# Designing a minibinder for a YcfA family protein

The surface we're covering is a patch of strands and loops on a YcfA family protein from Dyadobacter, where nonpolar side chains lie among charged ones. Our minibinder has 94 residues and meets it mainly with the first of two helices. Every structure and binding change here is a computational prediction, not a laboratory observation.

Here is the target, possibly one domain of the protein: MTQIKKLLAWFHSKPKDLVWRELILILKFYGYEELPPGKTGGSRIKFADHEKRIISLHKPHPTPIVKSYVIDQIITTLKENGKIKND

And here is the starting binder: SHRNYAGLSPGERREAMREDHAEELKTELALAGISVRGTRRLIRMLARALREARRSGASRRLQRRLFNRLQRAKRAFPRALRDLREVLRRIAAQ

Each round makes swaps in the binder and compares the result with the current lead, the best design so far.

## The first helix and its surroundings

Round one brings E19R and L31F. E19 forms a salt bridge with target K39, while L31 rests against target L35 and K52. With these swaps introduced, predicted affinity falls sharply. No reliable bound arrangement emerges. Arginine could repel the lysine, and phenylalanine could crowd the leucine's space.

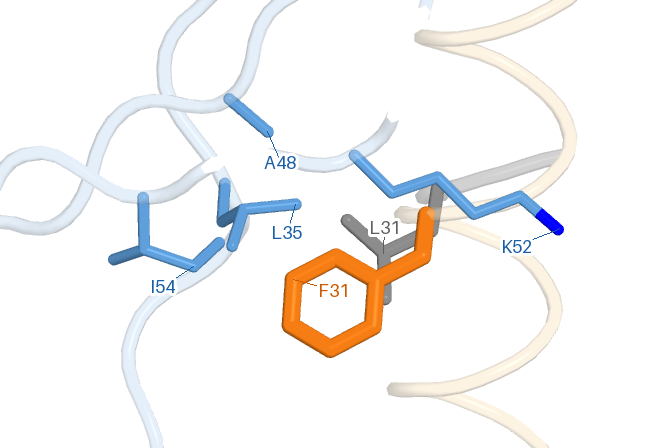
L31F overlaid on the earlier pose near target L35, A48, K52 and I54, with the old side chain gray, the new one orange and target residues blue. In every panel, a dashed line is a polar contact in that particular model; the text follows the consensus of the predictions, so the two can differ.

Round two tries R40I, R69E and I91L, at positions with no lasting target contact. In this variant, the predicted interaction is strengthened. The new residues make no lasting contact either, so the interface doesn't explain the gain. All three carry forward into the new lead.

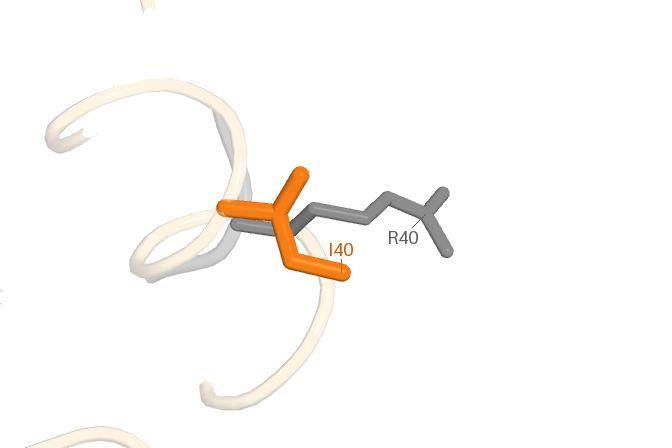
R40I, with no target residue near enough to draw.

Round three pairs E23D with L31Y. E23 lies against target K39, and L31 against target L35 and K52. The variant's predicted binding is far weaker than the current lead's. The binder finds no convincing placement. Aspartate shortens the reach toward the lysine, while tyrosine may be too bulky for its spot.

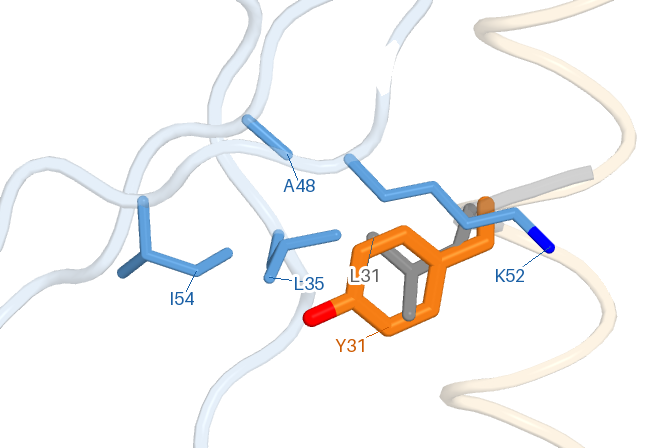
L31Y beside target L35, A48, K52 and I54.

Round four makes L29N and I40R, restoring the original arginine. Neither old residue holds on to the target. Here's my read on the prediction: probably a gain in affinity. Again there are no new contacts to explain it, though evidently I40 isn't essential. This becomes the current lead, with L29N, R69E and I91L.

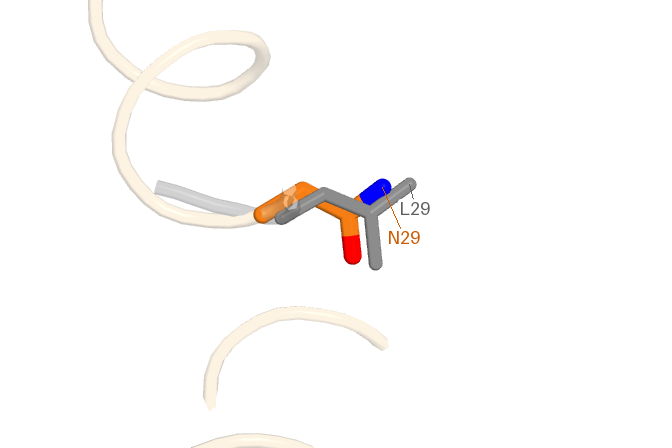
L29N, with no target residue within drawing range.

## Around the target's P36 and K39

Round five combines R3E, A30F and R37I. R3 sits near the like-charged target K39, A30 nestles against target P36, and R37 pairs with target E33. With these swaps, modelled affinity drops steeply. No dependable complex appears. Glutamate looks a natural partner for the lysine, but the phenyl ring may collide with the proline, and isoleucine can't make a salt bridge.

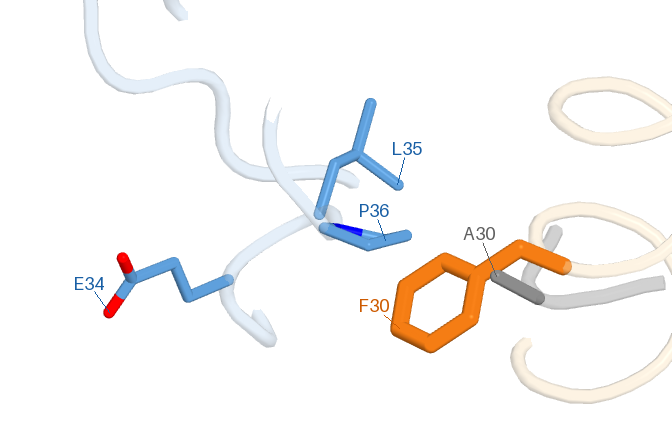
A30F next to target E34, L35 and P36.

In round six, R3Y and E23G replace residues that both neighbor target K39. In this variant, the computed interaction is weakened. Both replacements only graze the lysine. I suspect glycine, which offers no side chain to pack and tends to loosen helices, but the swaps aren't tested separately.

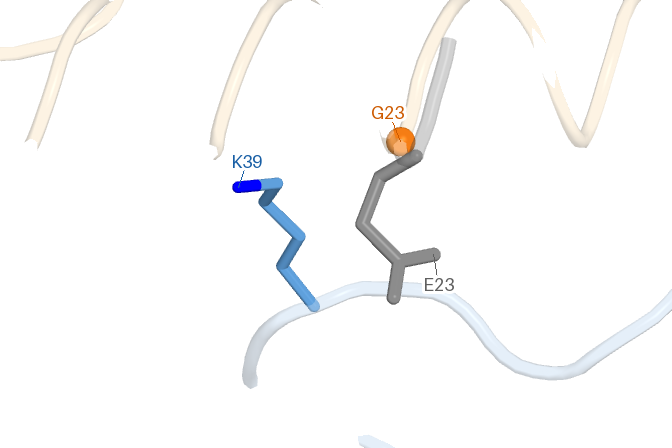
E23G near target K39.

Round seven tries R3M and L42R. R3 is near target K39, and L42 leans on target H50. Predicted binding is on par with the current lead, which we keep. M3 has no lasting contact, R42 still leans on H50, and binder E23 gains a hydrogen bond to the backbone of target K39. Arginine's long hydrocarbon stem can plausibly stand in for leucine.

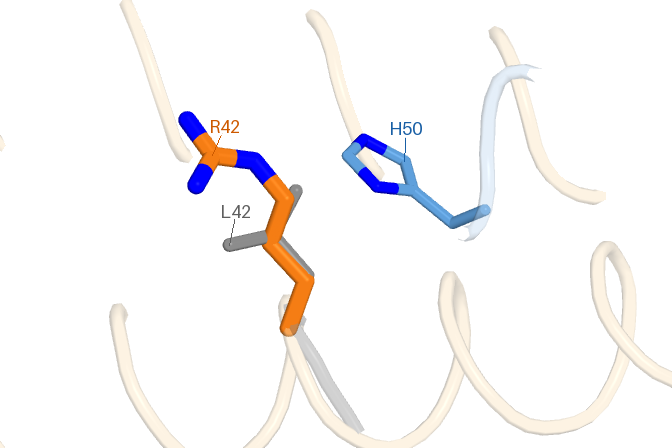
L42R alongside target H50.

## The face over L35, H50 and K52

Round eight brings S1D, L31P and R41E. In the current lead, S1 only brushes target T40 and R41 target G31, while L31 sits on target L35 and K52. My read on the prediction: probably a large loss in affinity. The binding position becomes uncertain. Proline may break the contact helix, and the charge reversal could put glutamate near target E33.

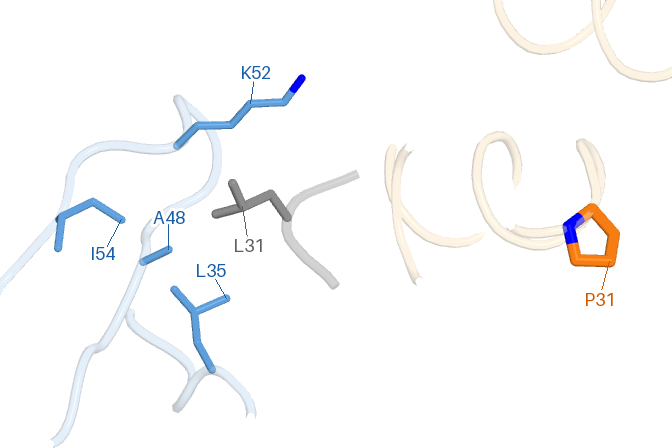
L31P overlaid on the earlier pose, with target L35, A48, K52 and I54.

Round nine pairs S1T, where serine grazes target T40, with L31D, where leucine covers target L35 and K52. With these introduced, predicted affinity falls a long way. The binder docks differently, with D31 against target T63 and T1 making no lasting contact. A short, charged side chain probably can't replace leucine's nonpolar packing, even with a lysine nearby.

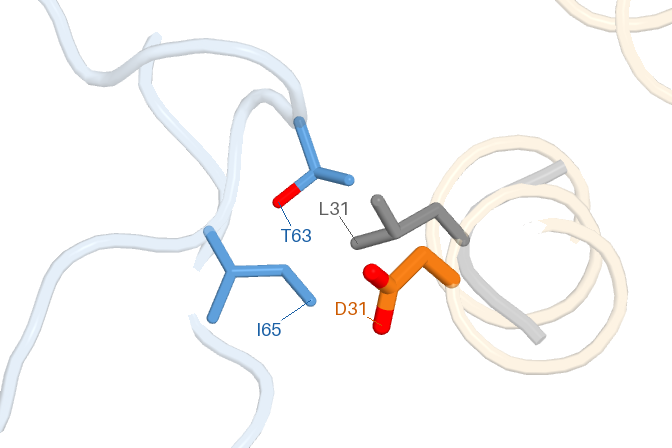
L31D with the two binders overlaid, near target T63 and I65.

Round ten tries R3E and T39D. R3 neighbors target K39, and the binder's T39 lightly touches target H50. In this variant, the modelled interaction is greatly weakened. No trustworthy pose results. Aspartate may be costly to bury by the histidine, close to the acidic target D49 and E51, though R3E could also contribute.

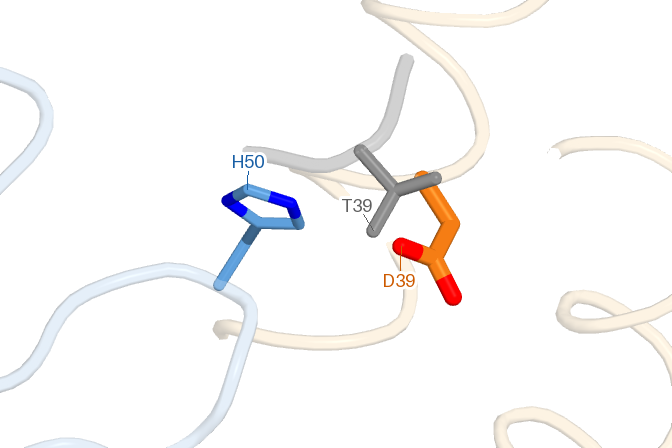
T39D beside target H50.

Round eleven combines D20N, at a position without lasting contact, and L31Y, replacing the leucine on target L35 and K52. Predicted binding is much weaker than the current lead's. The binder shifts, Y31 lands on target P62 and T63, and binder D83 loses its salt bridge to target K52. N20 still makes no lasting contact. Tyrosine has now fared badly with different companions, suggesting it doesn't fit the leucine's site.

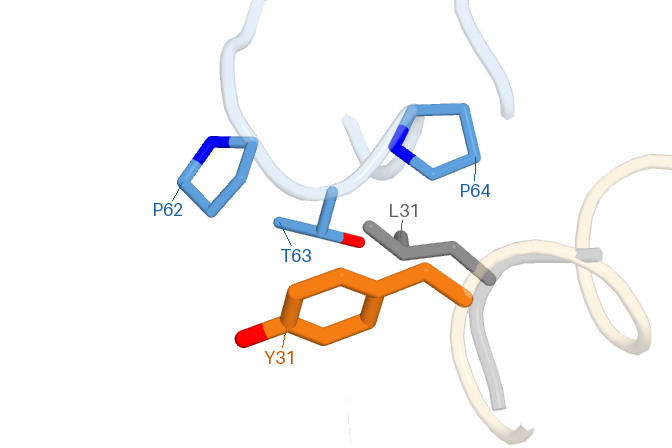
L31Y with the two binders overlaid, near target P62, T63 and P64.

Round twelve makes T39F and A76K. T39 just skims target H50, and A76, on the second helix, has no lasting contact. My read on the prediction: probably a gain in affinity. F39 now packs against H50, K76 forms a salt bridge with target E51, and binder S35 settles against target K52. An aromatic ring suits a histidine neighbor, and lysine has the reach and charge that alanine lacks. Either or both could explain the gain, and both join the current lead.

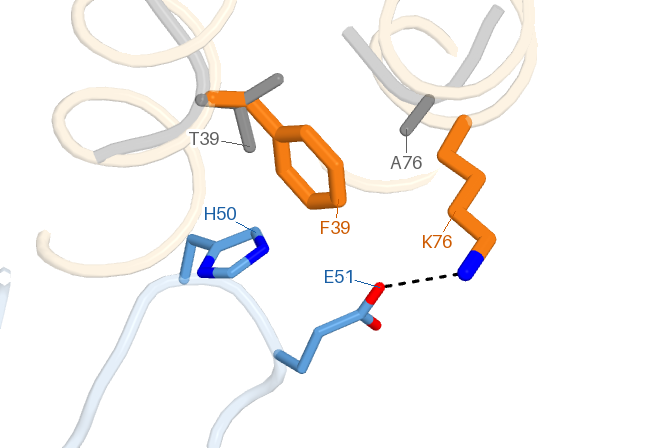
T39F and A76K with target H50 and E51.

## Across the strands and neighboring loops

Round thirteen brings E23Q, R37A and L42I. The old residues meet target K39, E33 and H50 respectively, R37 through a salt bridge. With these swaps, computed affinity drops heavily. Q23 now hydrogen-bonds to the backbone of target P37 and touches target G38. I42 stays on H50, but A37 makes no lasting contact. Binder I34 loses target L35, binder S35 loses target K52, and binder R3 is no longer near K39. Removing those charges may let the helix slip.

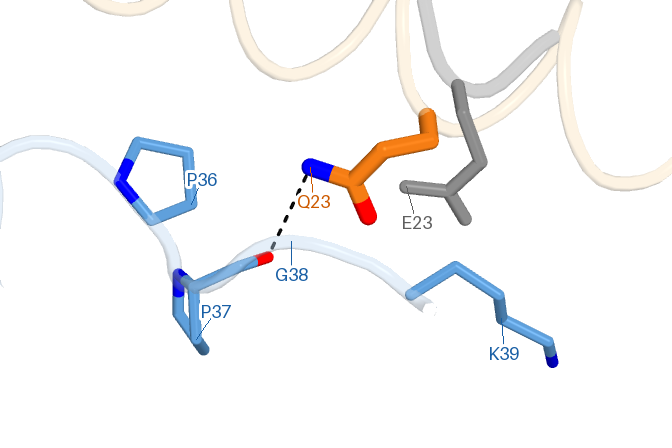
E23Q near target P36, P37, G38 and K39.

Round fourteen tries A30E and F39L, where the old residues rest on target P36 and H50. In this variant, the predicted interaction is severely weakened. Both replacements keep those partners, though binder R41 loses the salt bridge it makes with target E33 in the current lead. The contacts hardly explain so large a drop. Perhaps glutamate is uncomfortable against proline, or leucine covers histidine less well than a flat ring.

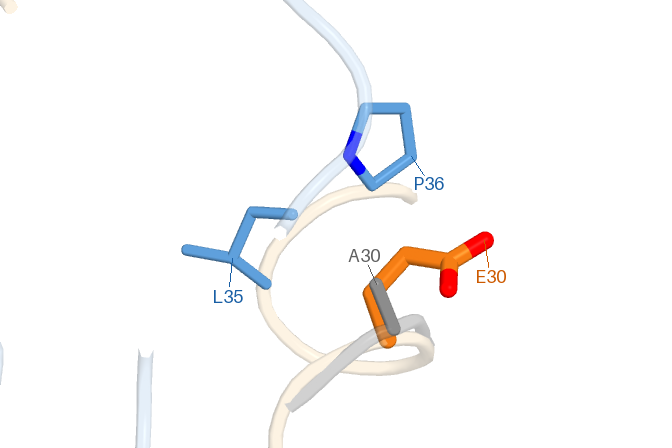
A30E beside target L35 and P36.

Round fifteen pairs I34K with F39Y. I34 lies among target E33, L35, A48 and D49, and F39 against target H50. Expected binding is far weaker than the current lead's. The binder relocates, putting K34 against target D17 and I65, and Y39 against target P64. Burying a charge in isoleucine's place is the likelier trouble, although tyrosine's hydroxyl isn't ruled out.

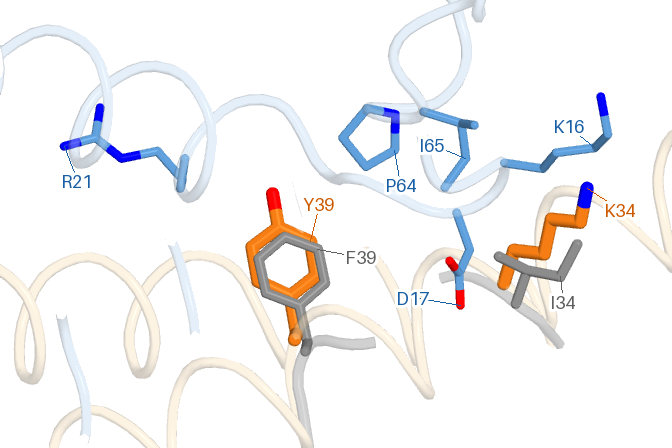
I34K and F39Y with the two binders overlaid, near target K16, D17, R21, P64 and I65.

Round sixteen makes R3W and D83E. R3 is near target K39, and D83 forms a salt bridge with target K52. My read on the prediction: probably no real difference, so the current lead stays. W3 makes no lasting contact, and E83 keeps the bridge, suggesting either acid can serve. Binder R41 trades its bridge with target E33 for a hydrogen bond to the backbone of target F29, and binder R65 approaches the like-charged target K85.

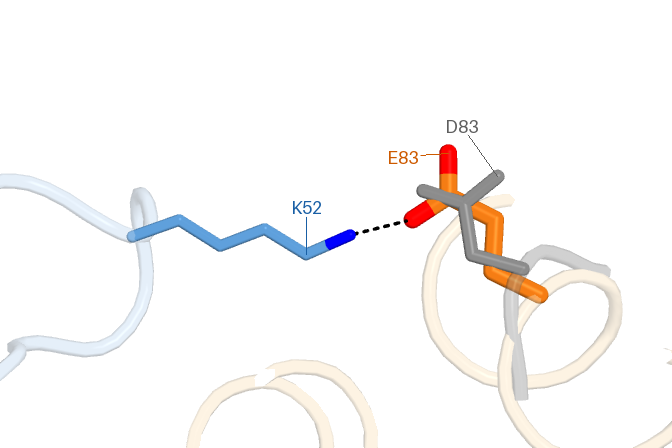
D83E with target K52.

## The whole interface

The best design comes from round twelve and carries L29N, T39F, R69E, A76K and I91L. It is predicted to bind far better than the starting binder, with a confidently modelled interface.

Here is its sequence: SHRNYAGLSPGERREAMREDHAEELKTENALAGISVRGFRRLIRMLARALREARRSGASRRLQRRLFNELQRAKRKFPRALRDLREVLRRLAAQ

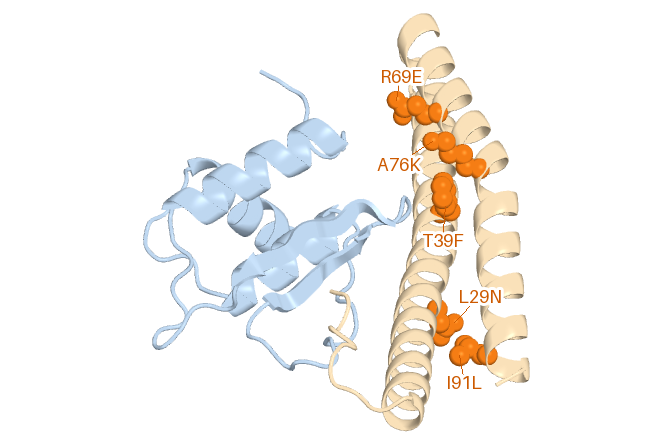
The final complex, with the target pale blue, the binder pale orange and side chains that differ from the start as orange spheres.

So what does this target want? Since swaps always come in groups, these preferences are inferences. The predictions favor a nonpolar center: binder L31 on target L35 and K52, binder I34 over target L35 and A48, and a small A30 against target P36.

Around target H50, they favor binder F39, with S35 hydrogen-bonding to the histidine's backbone and either leucine or arginine at position 42. At the rim, they favor complementary charges: binder R37 and R41 toward target E33, E23 beside target K39, K76 toward target E51, and an acid at position 83 toward target K52. Binder position 3 appears more forgiving, accepting methionine or tryptophan.

The predictions argue against rings, proline or aspartate at binder position 31, bulk or charge at 30, lysine at 34 and aspartate at 39. They also discourage shortening or neutralizing the binder's E23 and R37.